The starting design is a 91-residue minibinder that rests helices 1 and 2, along with part of helix 3, against a NUDIX domain protein from Rhodobacterales.

Target: MNNSEDKAHRQQQAAALCLKHRKGKLSVLMITSRKTKRWILPKGWLEEDKTEAEVALMEAWEEAGVIADPTSPALIGSYHYVKRLRGAQEVPLEVNVYRIAPCTLAKRYPEKKQRQRKWVSLKKAAKMVDEQSLKRLLLAQIESDEGNAGN

Starting design: MKRRKLKLDKRFPNLIKFLKDVLANYDLDDMVEDIYVIVPEDADPEDGQIIVEFKLKNGETVTQNGFSFAYLAVFMSKEEREELLRALEEL

A model of the two together, with the target as the first chain:
Amino acid sequence: MNNSEDKAHRQQQAAALCLKHRKGKLSVLMITSRKTKRWILPKGWLEEDKTEAEVALMEAWEEAGVIADPTSPALIGSYHYVKRLRGAQEVPLEVNVYRIAPCTLAKRYPEKKQRQRKWVSLKKAAKMVDEQSLKRLLLAQIESDEGNAGN
Amino acid sequence: MKRRKLKLDKRFPNLIKFLKDVLANYDLDDMVEDIYVIVPEDADPEDGQIIVEFKLKNGETVTQNGFSFAYLAVFMSKEEREELLRALEEL
């Protein structure tokens, strides 16, 4: 147990950064949030009985119909945002991001009727999200892919 | 080669839901009569491939290869994971 896990206001999520090549360039899978319809990564709260990678993959299936090898998720970083509570109290939220590639998409999946999903370029995805740390993670995938000579 | 074949039942609600969601991609989820998990007799269920067999109401069978315990576990509760392994060991 460490002090950051004991903080009363901190909550942690895992997210799936699902990638594919399209016409020689990486695209990332984006989905809409259910209420505000903002474009986000598939994500969910950590669970006691699952690893973070398992949460990322489970949420990617439930929210976006992603199918991938259970060993493929790889931690690539985190992003954060501050939730303003009543009374101007700020609570940091941490989202650990797992790269998932290769993957395929099912046509039917648990939350299909509640969410849209869309493959977009990493550059476009960075413009679609609000969090600066998430923008940096998305853009960093472009550099990583160029260094690895395209797969 | 001999195989252990386990019929899924109410002990496995999350696994059944996931597998029916998979089968829905073929428009067959409402046709399912029985679901079986199949492992080779000589394999550790945790380390090997798991075959899922769907018995349909019309008598046909659909088989899905390429699952693993690690993959299915993503969708199971802790209790379901433990029960699946226990039930397979008893076969």

Nothing here is measured: both the structures and the outcomes are predictions.

The binder's helix 2 sets Val74 and Phe75 against a target helix bearing Glu54, Leu57, Met58 and Trp61, while its Ala70 and Tyr71 meet the target's Pro70. From helix 1, Phe18 also reaches the target's Trp61. At one edge, binder Asp21, Asn25 and Asp27 face the target loop from Lys107 to Pro110. At another, binder Met76, Lys78 and Arg81 lie near the target's Asp49 and Lys50. Each mutant is made from, and compared with, the best design so far, called the working design.

The first change is Lys17→Phe in helix 1, where the lysine only grazes the target's Pro110. Computed binding goes down sharply. The mutant cannot be placed reliably on the target. So light a contact does not explain this, though an exposed aromatic ring may suit the helix poorly.

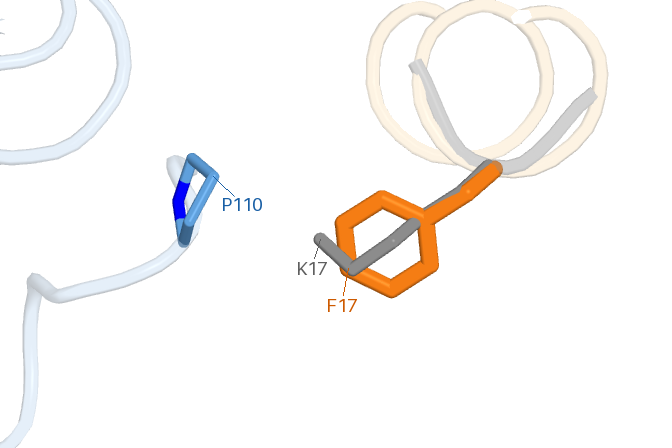
Lys17→Phe overlaid on the earlier pose near Pro110, with the old side chain gray, the new one orange and target residues blue. Dashes in these pictures mark polar contacts in a single prediction; the text counts only contacts that most of the models share.

Ala24→Asp replaces a helix 1 residue that brushes the target's Arg108. The calculation is indifferent, and Ala24 stays. The aspartate forms a salt bridge and a backbone hydrogen bond with Arg108, but an exposed ion pair may barely repay the cost of displacing water.

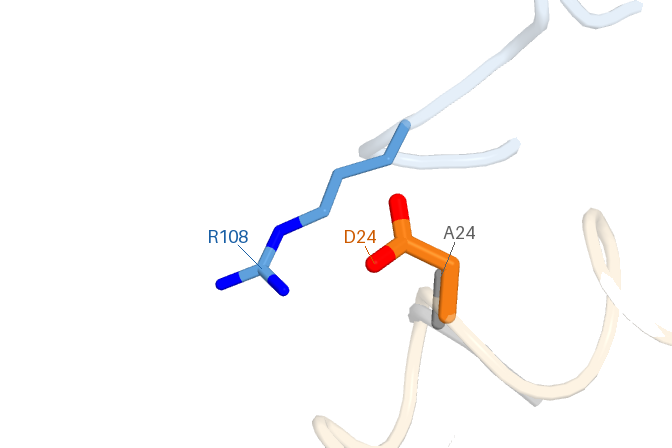
Ala24→Asp beside the target's Arg108.

Met76→Leu alters the loop after helix 2, where the methionine has a backbone hydrogen bond with the target's Lys50. The mutant is strongly disfavored by the calculation. That bond survives, so the contacts offer no explanation; the branched leucine may fit the binder's own loop less well.

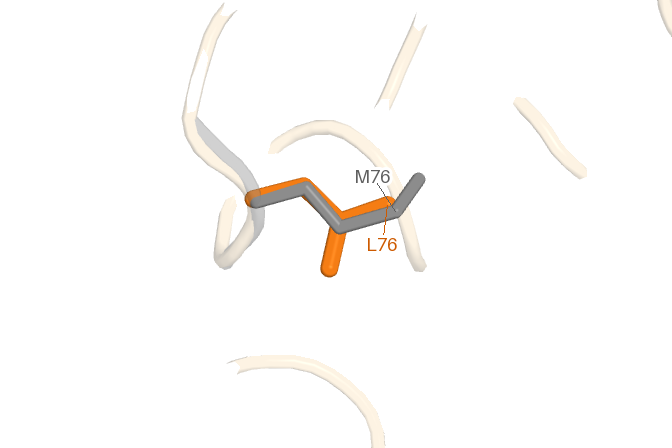
Met76→Leu, with no target residue near enough to draw.

In Ala24→Leu + Ala70→Ile + Tyr71→Trp, the first position skims the target's Arg108 and the other two, in helix 2, rest on its Pro70. Computed binding falls a long way. Leu24 has no lasting partner, Ile70 keeps the proline contact, and Trp71 touches both the proline and the target's Leu57. The added bulk may crowd the interface, but no single change can be blamed.

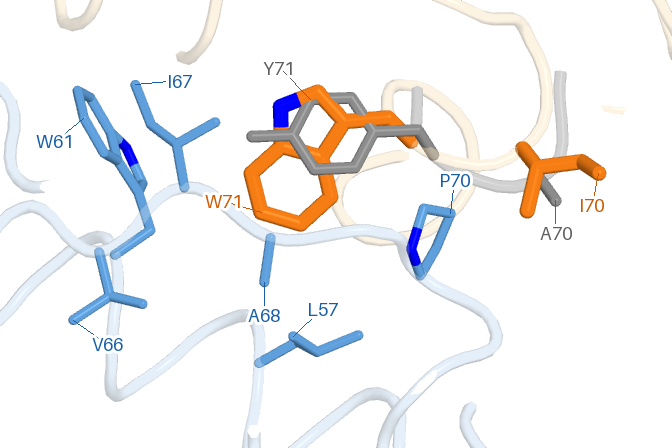
Tyr71→Trp and Ala70→Ile near the target's Leu57, Trp61, Ile67 and Pro70.

Met31→Gln changes a loop residue with no regular contact on the target. The calculation favors it, and it becomes the working design. Gln31 also stays clear of the target, so any benefit is presumably indirect, perhaps because a polar amide suits this loop better.

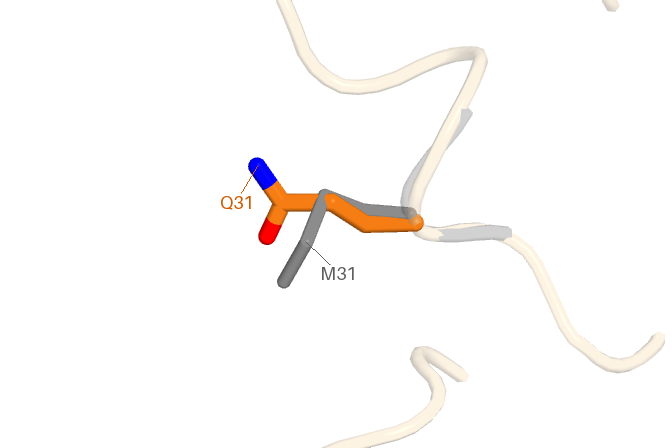
Met31→Gln, with no target residue within drawing distance.

Val22→Leu, in helix 1, replaces a side chain lying against the target's Trp61. Computed binding goes up, and Leu22 is carried forward. The leucine keeps that contact, although binder Tyr71 loses one with the target's Leu57. Leucine reaches farther than valine and is more at home in a helix, and either property could help it settle against the indole ring.

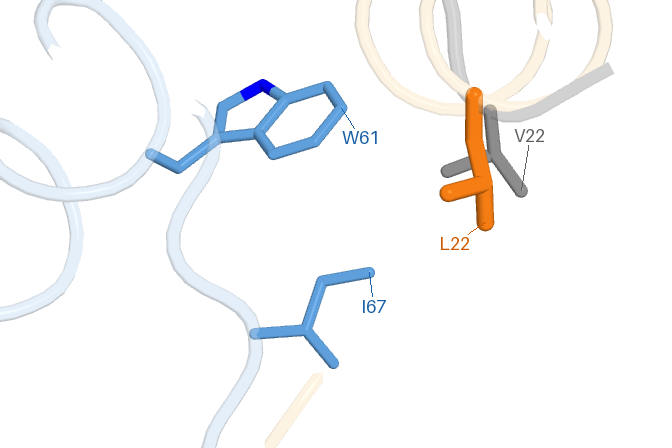
Val22→Leu beside the target's Trp61 and Ile67.

Phe75→Asp exchanges the helix 2 ring that covers the target's Met58 and Trp61. The calculation disfavors this heavily. No dependable binding mode emerges, probably because a short, charged side chain cannot cover a nonpolar patch and is costly to bury there.

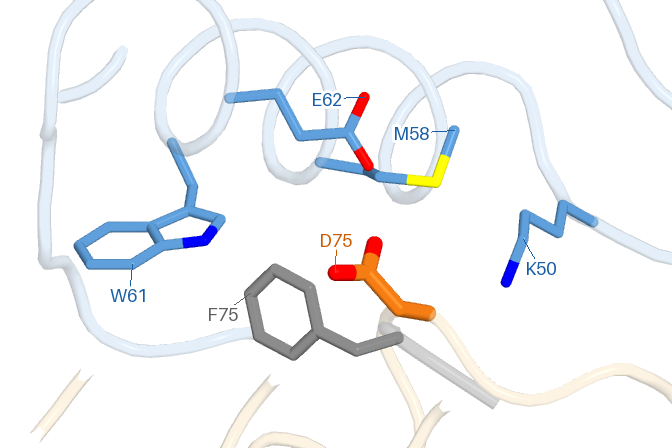
Phe75→Asp overlaid on the earlier pose, near the target's Lys50, Met58, Trp61 and Glu62.

Next is Asp27→Asn + Ala70→Ile + Lys78→Glu. The old residues form a salt bridge with the target's Arg108, touch its Pro70 and lean on its Asp49, respectively. Computed binding goes down. Asn27 trades the salt bridge for a hydrogen bond, Ile70 still meets the proline, and Glu78 stays against Asp49, adding a backbone hydrogen bond. Binder Arg81 also sits close to the similarly charged target Lys50. Losing an ion pair and bringing two acids together are plausible costs, though they cannot be separated.

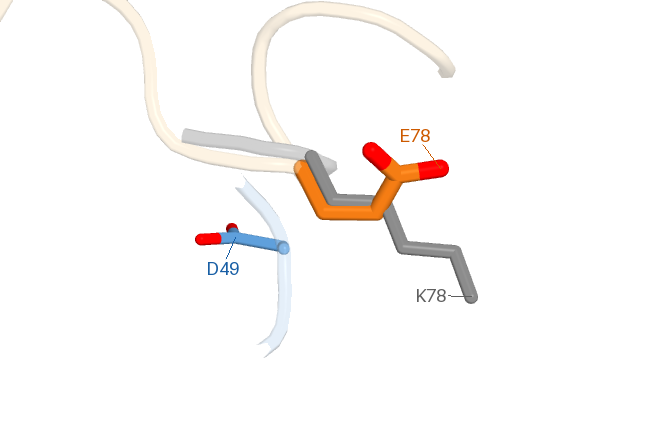
Lys78→Glu next to the target's Asp49.

Asn25→Thr + Val74→Lys + Lys78→Arg spans the interface. Asn25 hydrogen-bonds to the backbone of the target's Lys107 and Arg108, and Lys78 touches its Asp49. Val74 nestles among the target's Glu54, Leu57 and Met58, with a backbone hydrogen bond to Lys50. This mutant is strongly disfavored by the calculation. Its position on the target becomes uncertain. A charge in the valine's niche is one suspect, and the loss of the asparagine's amide is another.

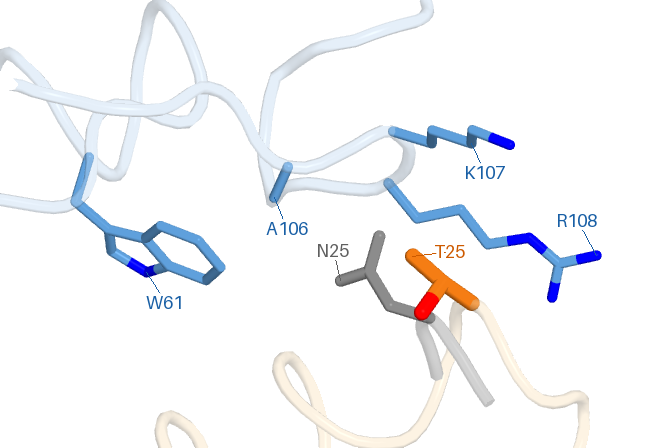
Asn25→Thr overlaid on the earlier pose, near the target's Trp61, Ala106, Lys107 and Arg108.

Ala24→Glu + Val74→Lys + Lys78→Asp revisits the same valine and lysine, along with an alanine that now has a backbone hydrogen bond with the target's Arg108. Computed binding drops steeply, and the model finds no convincing placement. Lys74 is shared with the previous mutant, which suggests a common cause without isolating it.

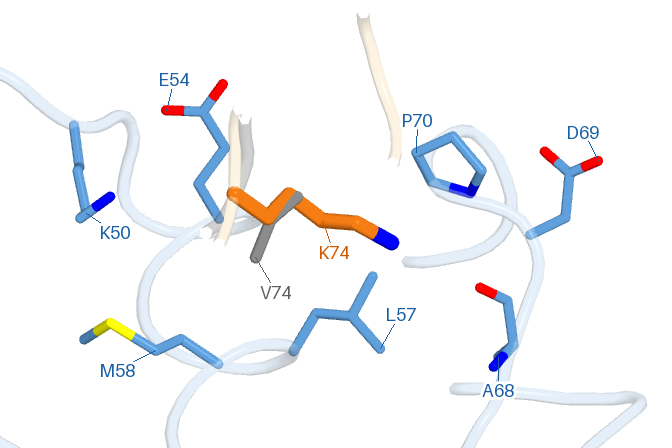
Val74→Lys overlaid on the earlier pose, among the target's Lys50, Glu54, Leu57, Met58 and Pro70.

Phe75→Pro returns to the ring over the target's Met58 and Trp61. The calculation disfavors it by a wide margin. Pro75 loses both contacts and only brushes the target's Lys50, which binder Arg81 also approaches. As with aspartate, the likely cost is an uncovered nonpolar patch, and proline may also distort the helix end.

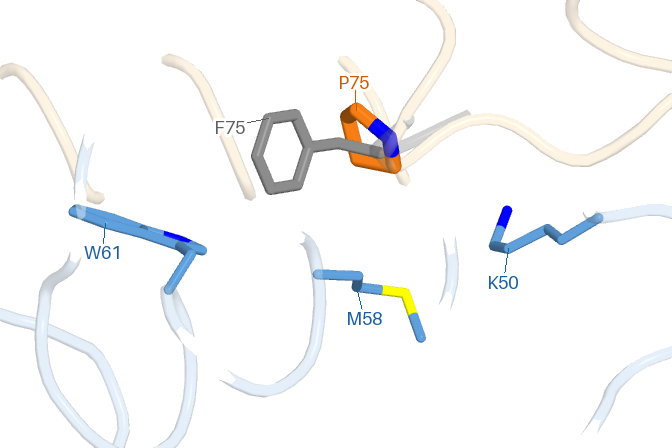
Phe75→Pro near the target's Lys50, Met58 and Trp61.

Phe18→Tyr + Leu22→Ile + Ala73→Ile changes the helix 1 pair lying on the target's Trp61 and a helix 2 residue that grazes its Lys50. Computed binding goes down markedly. All three keep their partners, and binder Arg81 again nears Lys50, so the contacts reveal little. A hydroxyl in a nonpolar cluster, or β-branched side chains in helices, could be responsible.

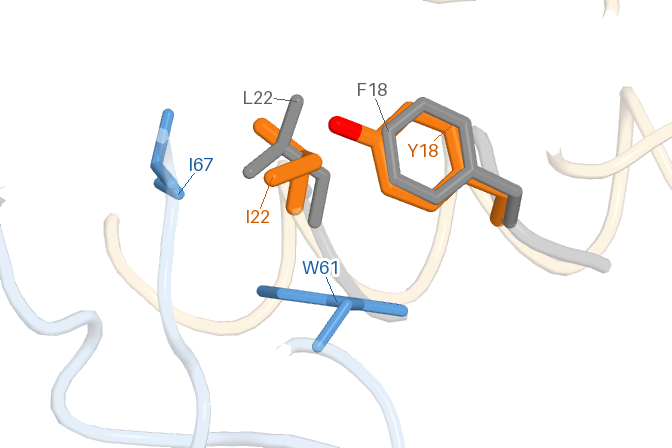
Leu22→Ile and Phe18→Tyr beside the target's Trp61 and Ile67.

Tyr71→Phe removes the hydroxyl from a ring resting on the target's Pro70. Computed binding holds about level, so the tyrosine remains. Phe71 keeps the proline contact and also reaches the target's Ile67, suggesting that the hydroxyl contributes little.

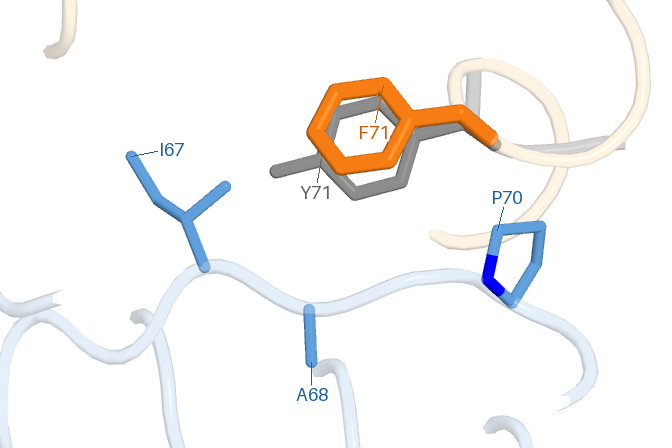
Tyr71→Phe near the target's Ile67, Ala68 and Pro70.

Ile38→Leu + Asp47→Asn + Ile51→Ala alters strand 2, a loop and strand 3, at positions that do not regularly touch the target. The mutant is favored by the calculation, and all three changes enter the working design. The new residues are likewise out of contact. Binder Arg81 nears the target's Lys50 here too, so that proximity is evidently tolerable. The contacts do not account for the gain, which may reflect an adjustment in the binder's fold and cannot be assigned to one change.

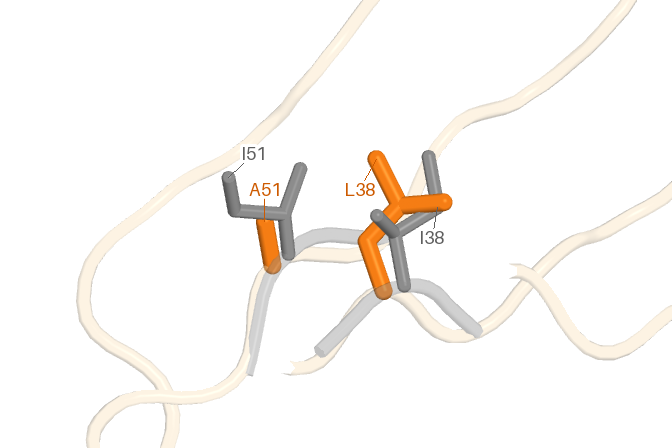
Ile38→Leu and Ile51→Ala, with no target residue close enough to show.

Val74→Lys now appears alone, in the niche formed by the target's Glu54, Leu57 and Met58. Computed binding plunges. No trustworthy arrangement of the complex is found, so this change could by itself explain the two earlier mutants containing it. Even with Glu54 nearby, a long, charged side chain seems a poor fit.

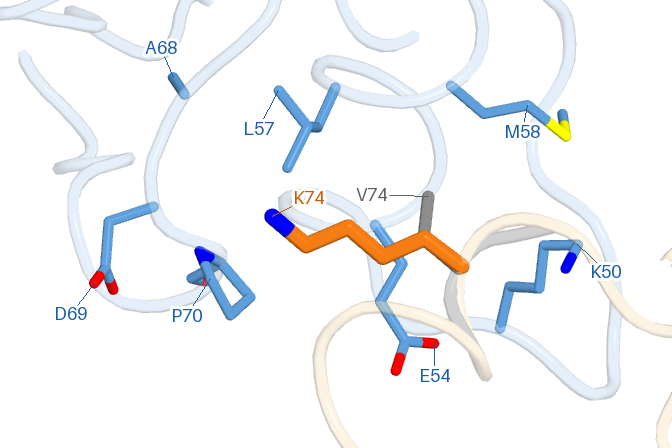
Val74→Lys overlaid on the earlier pose, with the target's Lys50, Glu54, Leu57, Met58 and Pro70.

Val74→Phe puts an aromatic ring in the same niche. The calculation strongly disfavors it, again leaving the binder's placement unresolved. Being nonpolar is apparently not enough: both lysine and phenylalanine are larger than valine, which points to limited room.

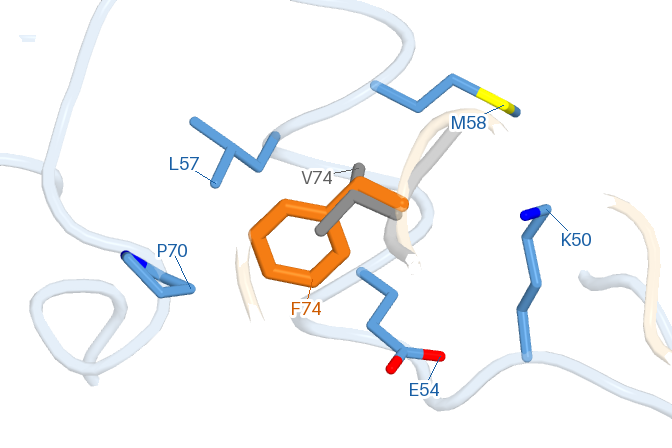
Val74→Phe overlaid on the earlier pose, among the target's Lys50, Glu54, Leu57, Met58 and Pro70.

Ala24→Gln replaces the alanine that shares a backbone hydrogen bond with the target's Arg108. Computed binding is essentially unchanged, and the alanine is kept. Gln24 lies against the arginine instead, and binder Asp21 picks up a contact with the target's Pro110. As with aspartate, extra contact at this edge seems to add little.

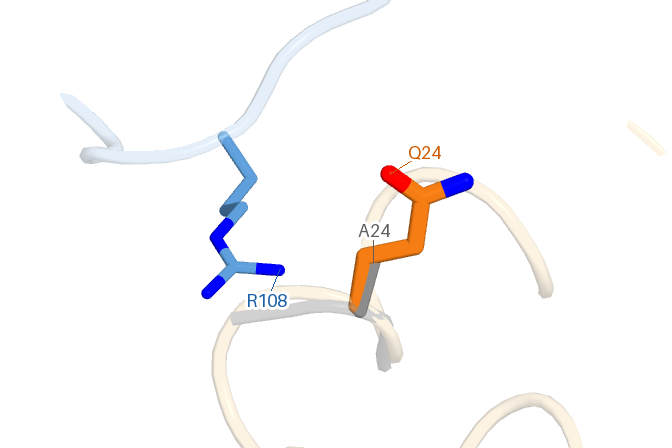
Ala24→Gln beside the target's Arg108.

The best design overall carries Val22→Leu + Met31→Gln + Ile38→Leu + Asp47→Asn + Ile51→Ala. The calculation favors it greatly over the start and predicts its interface with confidence.

Final design: MKRRKLKLDKRFPNLIKFLKDLLANYDLDDQVEDIYVLVPEDADPENGQIAVEFKLKNGETVTQNGFSFAYLAVFMSKEEREELLRALEEL

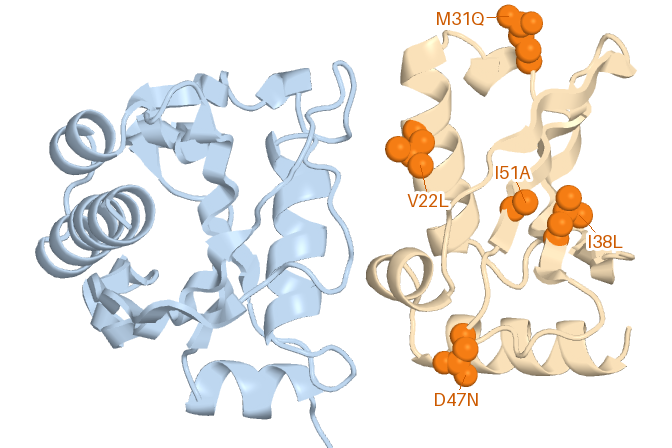
The final complex, with the target pale blue, the binder pale orange and side chains that differ from the start as orange spheres.

The predictions favor a closely fitted nonpolar center on this target. The binder needs a compact valine at 74 against the target's Leu57 and Met58, a phenylalanine at 75 over its Met58 and Trp61, and Phe18 with Leu22 alongside that tryptophan. Over the target's Pro70, tyrosine and phenylalanine serve about equally at binder position 71, next to a small Ala70.

Around this center, the favored design keeps polar contacts: Asn25 to the target's backbone at Lys107 and Arg108, Asp27 to Arg108, Lys78 to Asp49, and Arg81 to Asp49 and Glu54. Their individual worth is not isolated. Position 24 accepts alanine, aspartate or glutamine with no clear preference. The calculation argues against large or charged residues at 74, losing the ring at 75, and replacing Lys17 with phenylalanine or Met76 with leucine. Positions away from the target also deserve attention, since Leu22 is the only retained change that touches it.